# Notebook: a minibinder against an EthD family reductase

The surface covered by the binder is a mixed one. Greasy side chains from a helix, a strand and the loop between them form its middle, with charged and polar groups around them. The target is a bacterial EthD family reductase and the binder is an 80-residue helical minibinder. Every structure and every effect below was computed by a structure prediction model; nothing has been tested at the bench.

Target sequence: MASLSVVYPRSPGATFDYDYYRTKHMPLVGQRWGDAGLTGGEALLGKFGPDGSQAPYFAIGIIHFDTSDSLRAALDGEHASEVIGDIRNFTDVQPIIQINERFVPEI

Starting binder sequence: SFKHFSVIRLFLRLQLGTPEEIREVLEELKAEGEISDKDAEAVEEFAREGRKRGESPAIIVYDVIVLISEFVRERRRRRQ

On the target, the greasy part comprises L75, I84, I87, V93, P95 and I97. Around it lie D76, A80, S81, R88, D92 and Q94. The binder met this surface with two helices. From helix 1 and the loop before it, S6 hydrogen-bonded to the target's D76, V7 sat on A80 and S81, I8 on L75 and I97, and F11 on Q94, P95 and I97. From helix 4, A58 touched V93, I59 lay against R88 and D92, Y62 covered I84, I87, R88 and P95, and D63 formed a salt bridge with R88. Each candidate was compared with the parent, the best design so far.

## 1. Candidate I65K

According to the structural model, I65K sharply decreased binding to the target. I65, on the binder's helix 4, had only grazed the target's I84. With K65 the model no longer settled on a defined placement of the binder. A likely reason is that a charged lysine is poorly suited to a place beside a greasy isoleucine. The parent was kept.

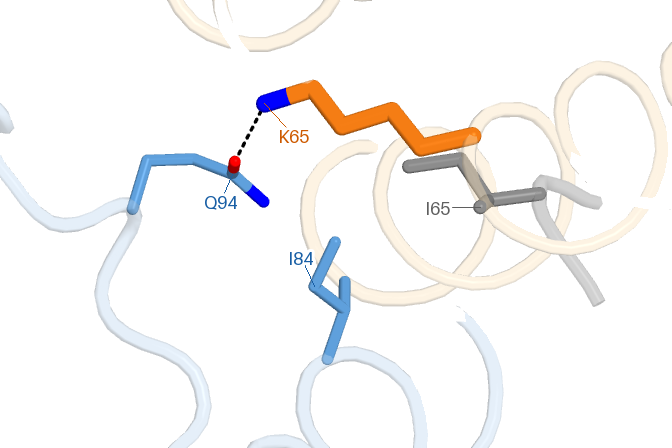
Close-up of I65K, with the old side chain gray, the new one orange, and the target's I84 and Q94 blue. Only one of the repeated predictions is pictured each time, with dashes for its possible hydrogen bonds; the text goes by what most predictions agree on, which may be fewer bonds.

## 2. Candidate A58F

A58F was likely, relative to the parent, strongly detrimental to binding. A58 of the binder, on helix 4, is a small residue that rested against the target's V93. With F58, no reliable arrangement of the two chains was predicted. The large ring may simply have been too big for a space that alanine filled. The parent stood.

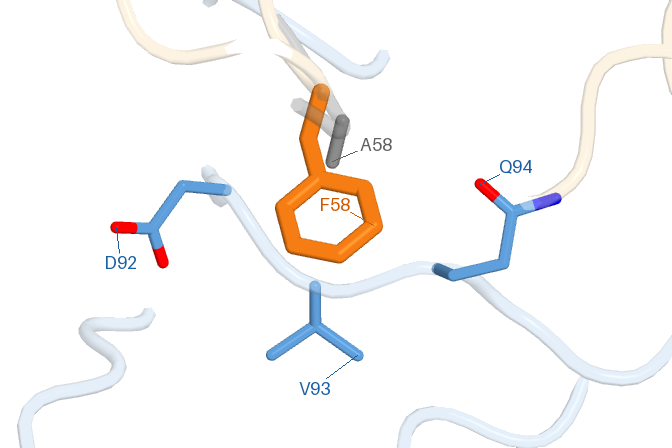
Close-up of A58F beside the target's D92, V93 and Q94.

## 3. Candidate D63E

Binding of the target by this binder was predicted to deteriorate badly after D63E. In the parent, D63 on helix 4 held the target's R88 through a salt bridge. Glutamate carries the same charge, yet the model lost its confident placement of the binder. Since only length differs, the longer side chain probably did not suit this spot. The substitution was dropped.

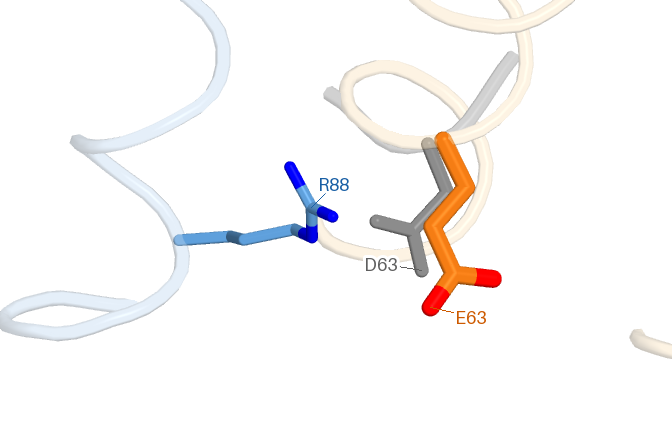
Close-up of D63E beside the target's R88.

## 4. Candidate I59L

With I59L, the binder likely ranked below the parent. I59, on helix 4, lay against the target's R88 and D92, and L59 was predicted to touch the same two residues. The contacts therefore do not explain the loss. Leucine is as greasy as isoleucine but branches differently, so a poorer fit is possible. The parent was retained.

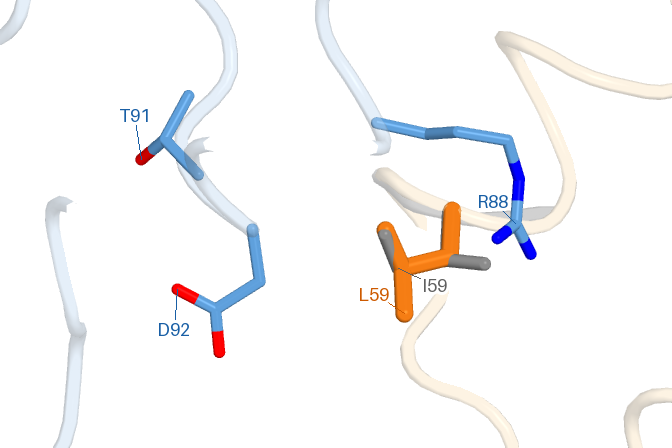
Close-up of I59L beside the target's R88, T91 and D92.

## 5. Candidate E55Q/Y62V

Entry: E55Q/Y62V, binder against the target, a predicted regression from the parent. At the binder's loop position 55, both E55 and Q55 only skimmed the target's R88. Y62 changed far more. The tyrosine had covered I84, I87, R88 and P95 and hydrogen-bonded to the backbone of V93, whereas V62 reached only G85. Elsewhere, V7 lost S81 and F11 lost Q94, while A58 gained Q94 and R73 gained E78. Loss of the broad aromatic ring is the likelier cause, though the pair was not separated. Neither substitution was carried forward.

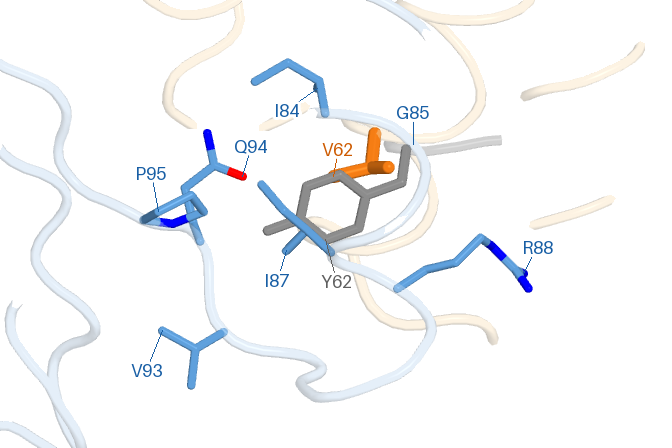
Close-up of Y62V beside the target's I84, G85, I87, R88, V93, Q94 and P95.

## 6. Candidate I8A

The entry for I8A lists its predicted effect on binding as unfavorable. I8, on helix 1, had touched the target's L75 and I97; A8 kept L75 and lost I97. The smaller side chain presumably left some of the greasy surface uncovered. The parent kept isoleucine.

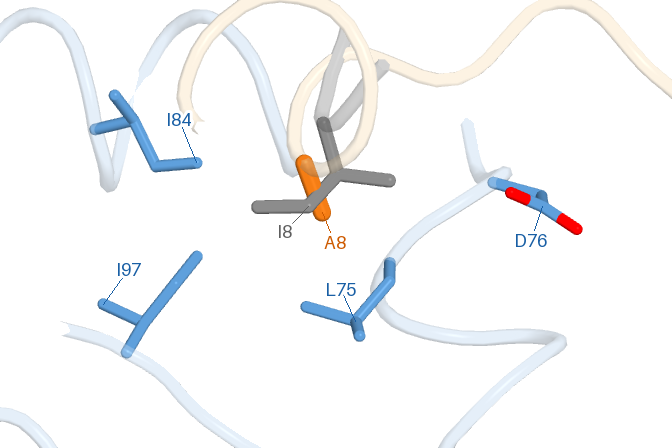
Close-up of I8A beside the target's L75, D76, I84 and I97.

## 7. Candidate L14V

According to the structural model, L14V left binding to the target about unaffected. L14 sits near the end of helix 1, where it made only marginal contact with the target's Q94, and V14 did the same. A modest trim at the edge of the interface would be expected to matter little. With no gain, the parent was unchanged.

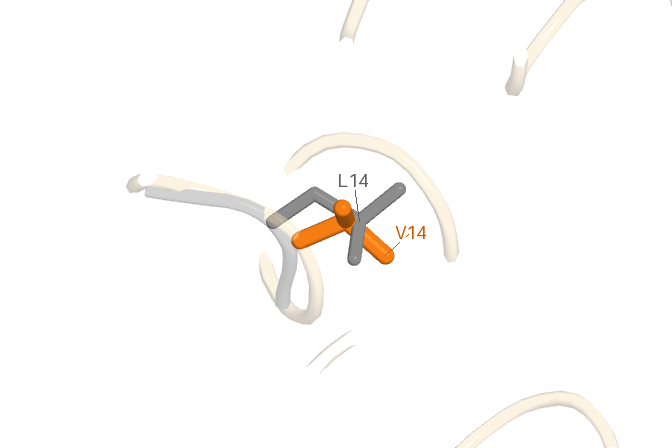
Close-up of L14V; no target residue is close enough to be drawn.

## 8. Candidate F11Y

F11Y was likely, relative to the parent, detrimental to binding. F11, on helix 1, had lain against the target's Q94, P95 and I97. Y11 kept P95 and I97, lost Q94, and added a hydrogen bond to the backbone of P95; the binder's Q15 also gained a backbone hydrogen bond to Q94. These extra bonds did not bring a better prediction. Perhaps the added hydroxyl was a poor match for a largely greasy setting. Phenylalanine stayed.

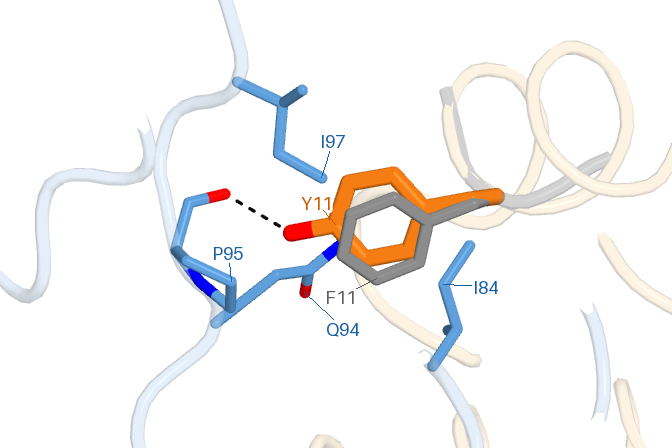
Close-up of F11Y beside the target's I84, Q94, P95 and I97.

## 9. Candidate V7F/Q15P

Binding was predicted to deteriorate severely after V7F/Q15P. V7, at the start of helix 1, had rested on the target's A80 and S81, while Q15, in the loop after that helix, had only brushed Q94. With both substitutions in place, the model found no trustworthy placement. The bulk of F7 is one possible cause and the proline at 15 another; the pair cannot tell them apart. Both were discarded.

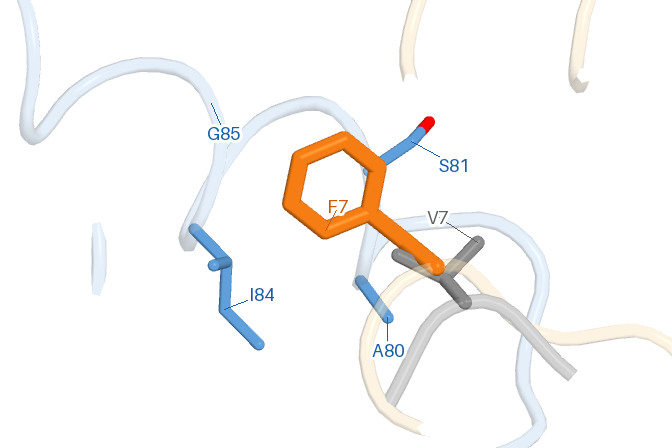
Close-up of V7F beside the target's A80, S81, I84 and G85.

## 10. Candidate L14T

With L14T, the binder likely ranked alongside the parent. T14 lost the slight contact that L14 had made with the target's Q94, while the backbone of the binder's Q15 gained a hydrogen bond to that same residue. Position 14 seems too peripheral for its polarity to weigh much. The parent remained in place.

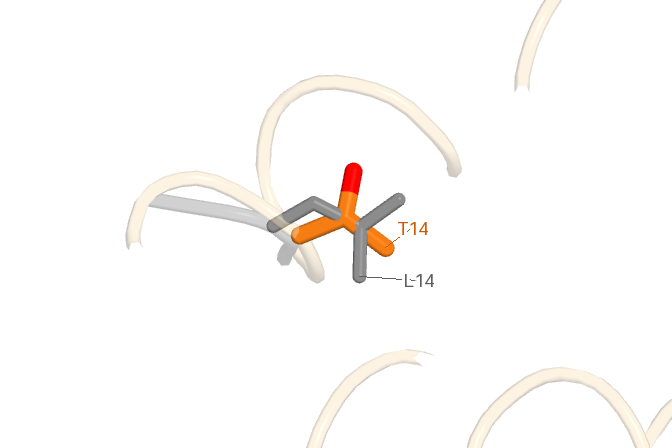
Close-up of L14T; no target residue is close enough to be drawn.

## 11. Candidate D63N

Entry: D63N, binder against the target, a predicted regression from the parent. Asparagine is close to aspartate in size but has no charge. N63 still hydrogen-bonded to the target's R88, but the salt bridge was gone. The missing negative charge probably accounts for the loss. D63 was kept.

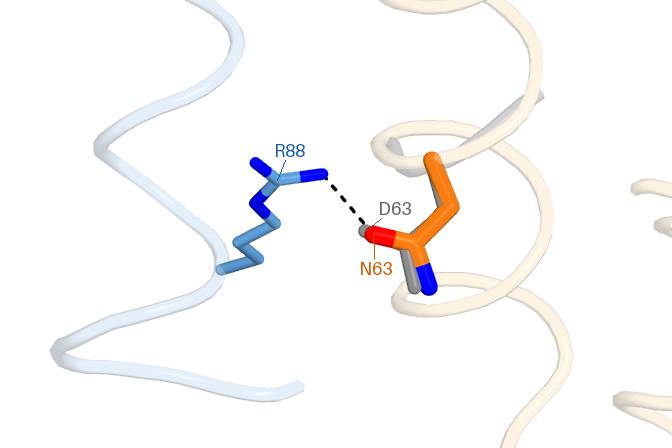
Close-up of D63N beside the target's R88.

## 12. Candidate E21R

The entry for E21R lists its predicted effect on binding as favorable. Position 21, on the binder's helix 2, had no lasting contact with the target before or after the change. Elsewhere, the backbone of Q15 gained a hydrogen bond to the target's Q94, and F11 lost its contact with Q94. The same Q15 bond had appeared with L14T without any predicted gain, so the contacts leave this result unexplained. E21R was carried forward in a new parent.

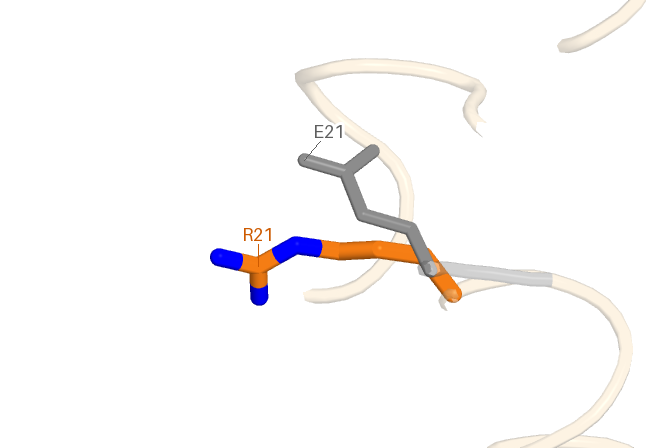
Close-up of E21R; no target residue is close enough to be drawn.

## 13. Candidate V7P/I65V

According to the structural model, V7P/I65V increased binding to the target. P7 kept the contacts of V7 with the target's A80 and S81, and V65, like I65, only grazed I84. I8 gained I84, while L12 lost I97. Proline is often well accommodated in the first turn of a helix, where position 7 lies, which may have helped, but the pair does not show which substitution mattered. Both joined the parent.

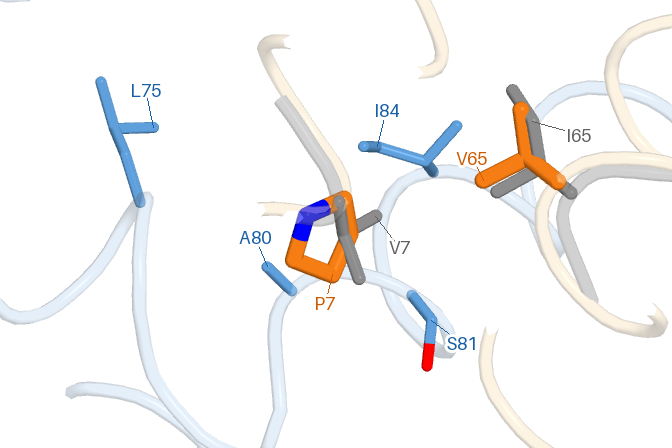
Close-up of V7P/I65V beside the target's L75, A80, S81 and I84.

## 14. Candidate P7T/I59P

P7T/I59P was likely, relative to the new parent, strongly detrimental to binding. T7 still met the target's A80 and S81. P59 kept D92 but lost R88. Around them, I8 lost I84, A58 lost D92 and Y62 lost P95, while S6 gained contact with D76. Proline within helix 4 may have disturbed the helix, though the loss cannot be assigned to either substitution alone. The parent kept P7 and I59.

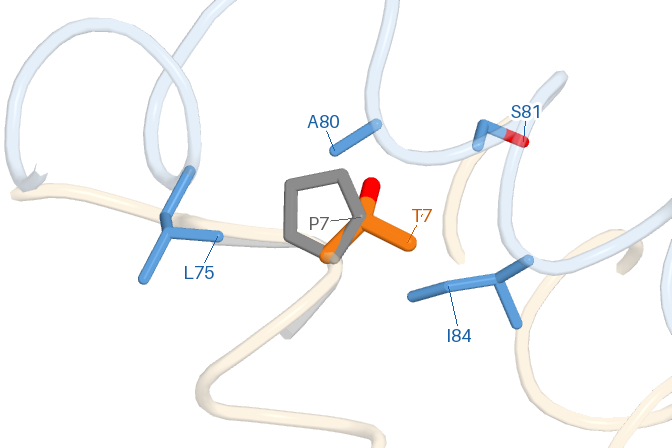
Close-up of P7T beside the target's L75, A80, S81 and I84.

## 15. Candidate P7L

Binding was predicted to deteriorate greatly after P7L. L7 touched the target's A80 and S81, as P7 had, and added I84. A58 gained Q94, but I8 lost I84. More greasy contact at position 7 thus came with a much poorer prediction, which the contacts do not explain; losing proline's rigidity is one possibility. P7 remained.

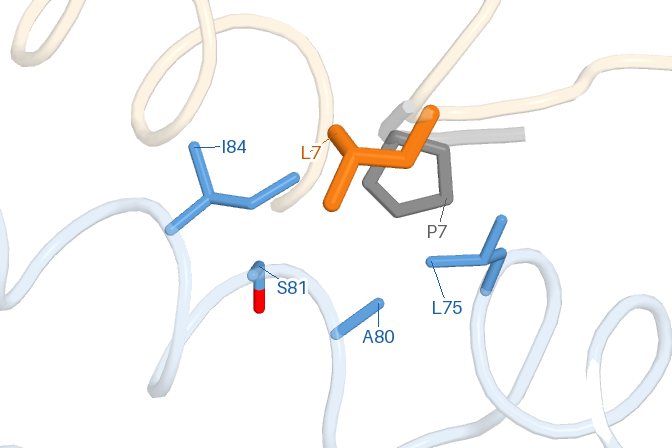
Close-up of P7L beside the target's L75, A80, S81 and I84.

## 16. Candidate L16G

With L16G, the binder likely ranked above the parent. L16, in the loop after helix 1, had no steady contact with the target. G16 made a backbone hydrogen bond to the target's Q94, and Q15 gained both contact and a hydrogen bond there. P7 also reached D76, while I8 lost I84. Glycine, having no side chain, may let the loop come closer to Q94. L16G was carried forward.

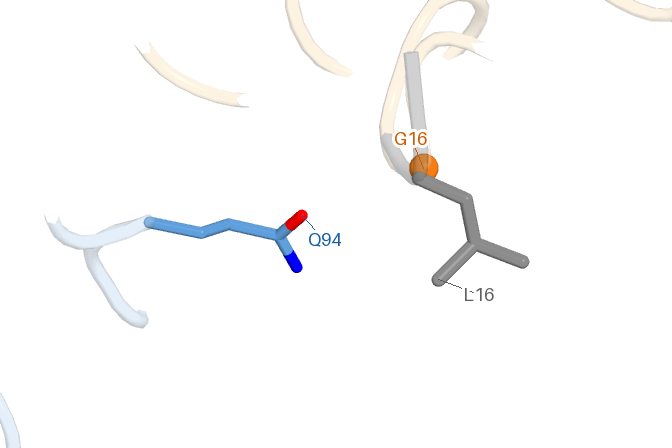
Close-up of L16G beside the target's Q94.

## 17. Candidate Y62F

Entry: Y62F, binder against the target, about no change predicted from the parent. F62 kept the target's I87, R88 and P95 but lost I84 and the hydrogen bond to the backbone of V93. G16 lost its bond to Q94, while F11 and A58 gained Q94 and V65 gained I84. The aromatic ring, which both residues share, probably matters more here than the hydroxyl. The parent kept Y62.

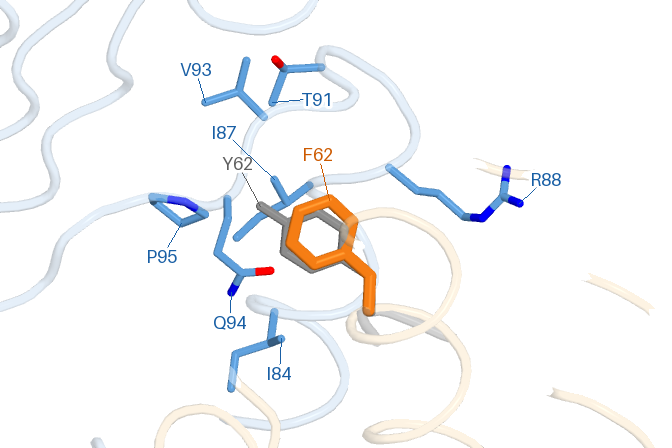
Close-up of Y62F beside the target's I84, I87, R88, T91, V93, Q94 and P95.

## 18. Candidate H4W/I8A

The entry for H4W/I8A lists its predicted effect on binding as unfavorable. Neither H4 nor W4, in the loop before helix 1, held steady contact with the target. I8 and A8 both touched L75, and P7 lost D76. The smaller side chain at position 8 may be to blame, as I8A alone was also predicted to be worse, but W4 cannot be excluded. The parent was left as it stood.

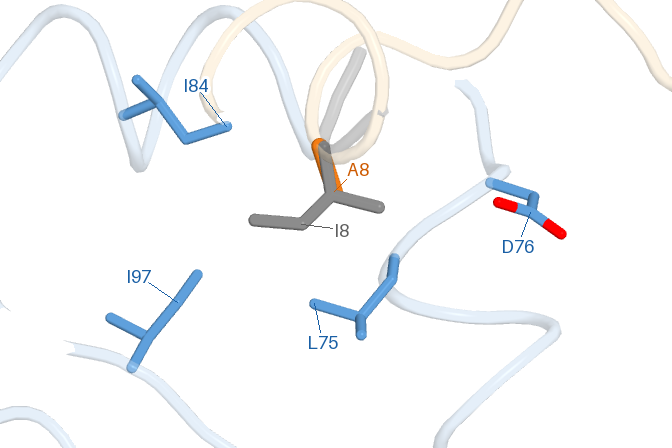
Close-up of I8A beside the target's L75, D76, I84 and I97.

## The best design

The best design was the parent left by L16G. It carries E21R, V7P, I65V and L16G, and was predicted to be far better than the starting binder, with a confident interface.

Final binder sequence: SFKHFSPIRLFLRLQGGTPERIREVLEELKAEGEISDKDAEAVEEFAREGRKRGESPAIIVYDVVVLISEFVRERRRRRQ

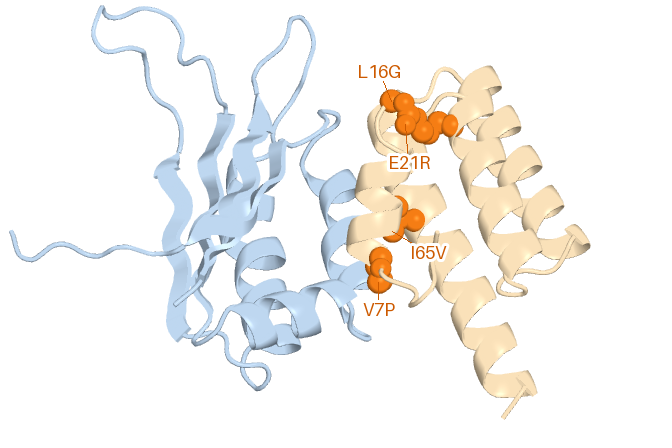
The whole final complex, target pale blue and binder pale orange, with the side chains that differ from the start as orange spheres.

## What this target wants from a binder

The predictions favor a greasy core held by a few well-placed polar contacts. On helix 4, position 62 calls for an aromatic ring over the target's I84, I87, R88 and P95: phenylalanine nearly matched tyrosine, while valine, tested alongside E55Q, did not. Position 63 favors aspartate opposite R88, since both the longer glutamate and the uncharged asparagine were predicted to be worse. Position 59 favors isoleucine over leucine. Position 58 favors a small residue such as alanine near V93, and position 65 a modest greasy one, not lysine.

On helix 1, phenylalanine at 11 was preferred to tyrosine, and isoleucine at 8 to alanine. Proline at 7 is well supported: it arrived together with I65V, but replacing it with leucine alone was costly. In the following loop, glycine at 16 was favored, with Q15 and G16 both bonding to Q94. Position 14 appears tolerant. Arginine at 21 was favored for reasons the interface does not reveal.

The predictions advise against bulk at position 58, a lysine at 65, and any change to the length or charge of D63. They also caution against judging a substitution by its contacts alone: L7 touched more of the target than P7 and was still predicted to be far worse.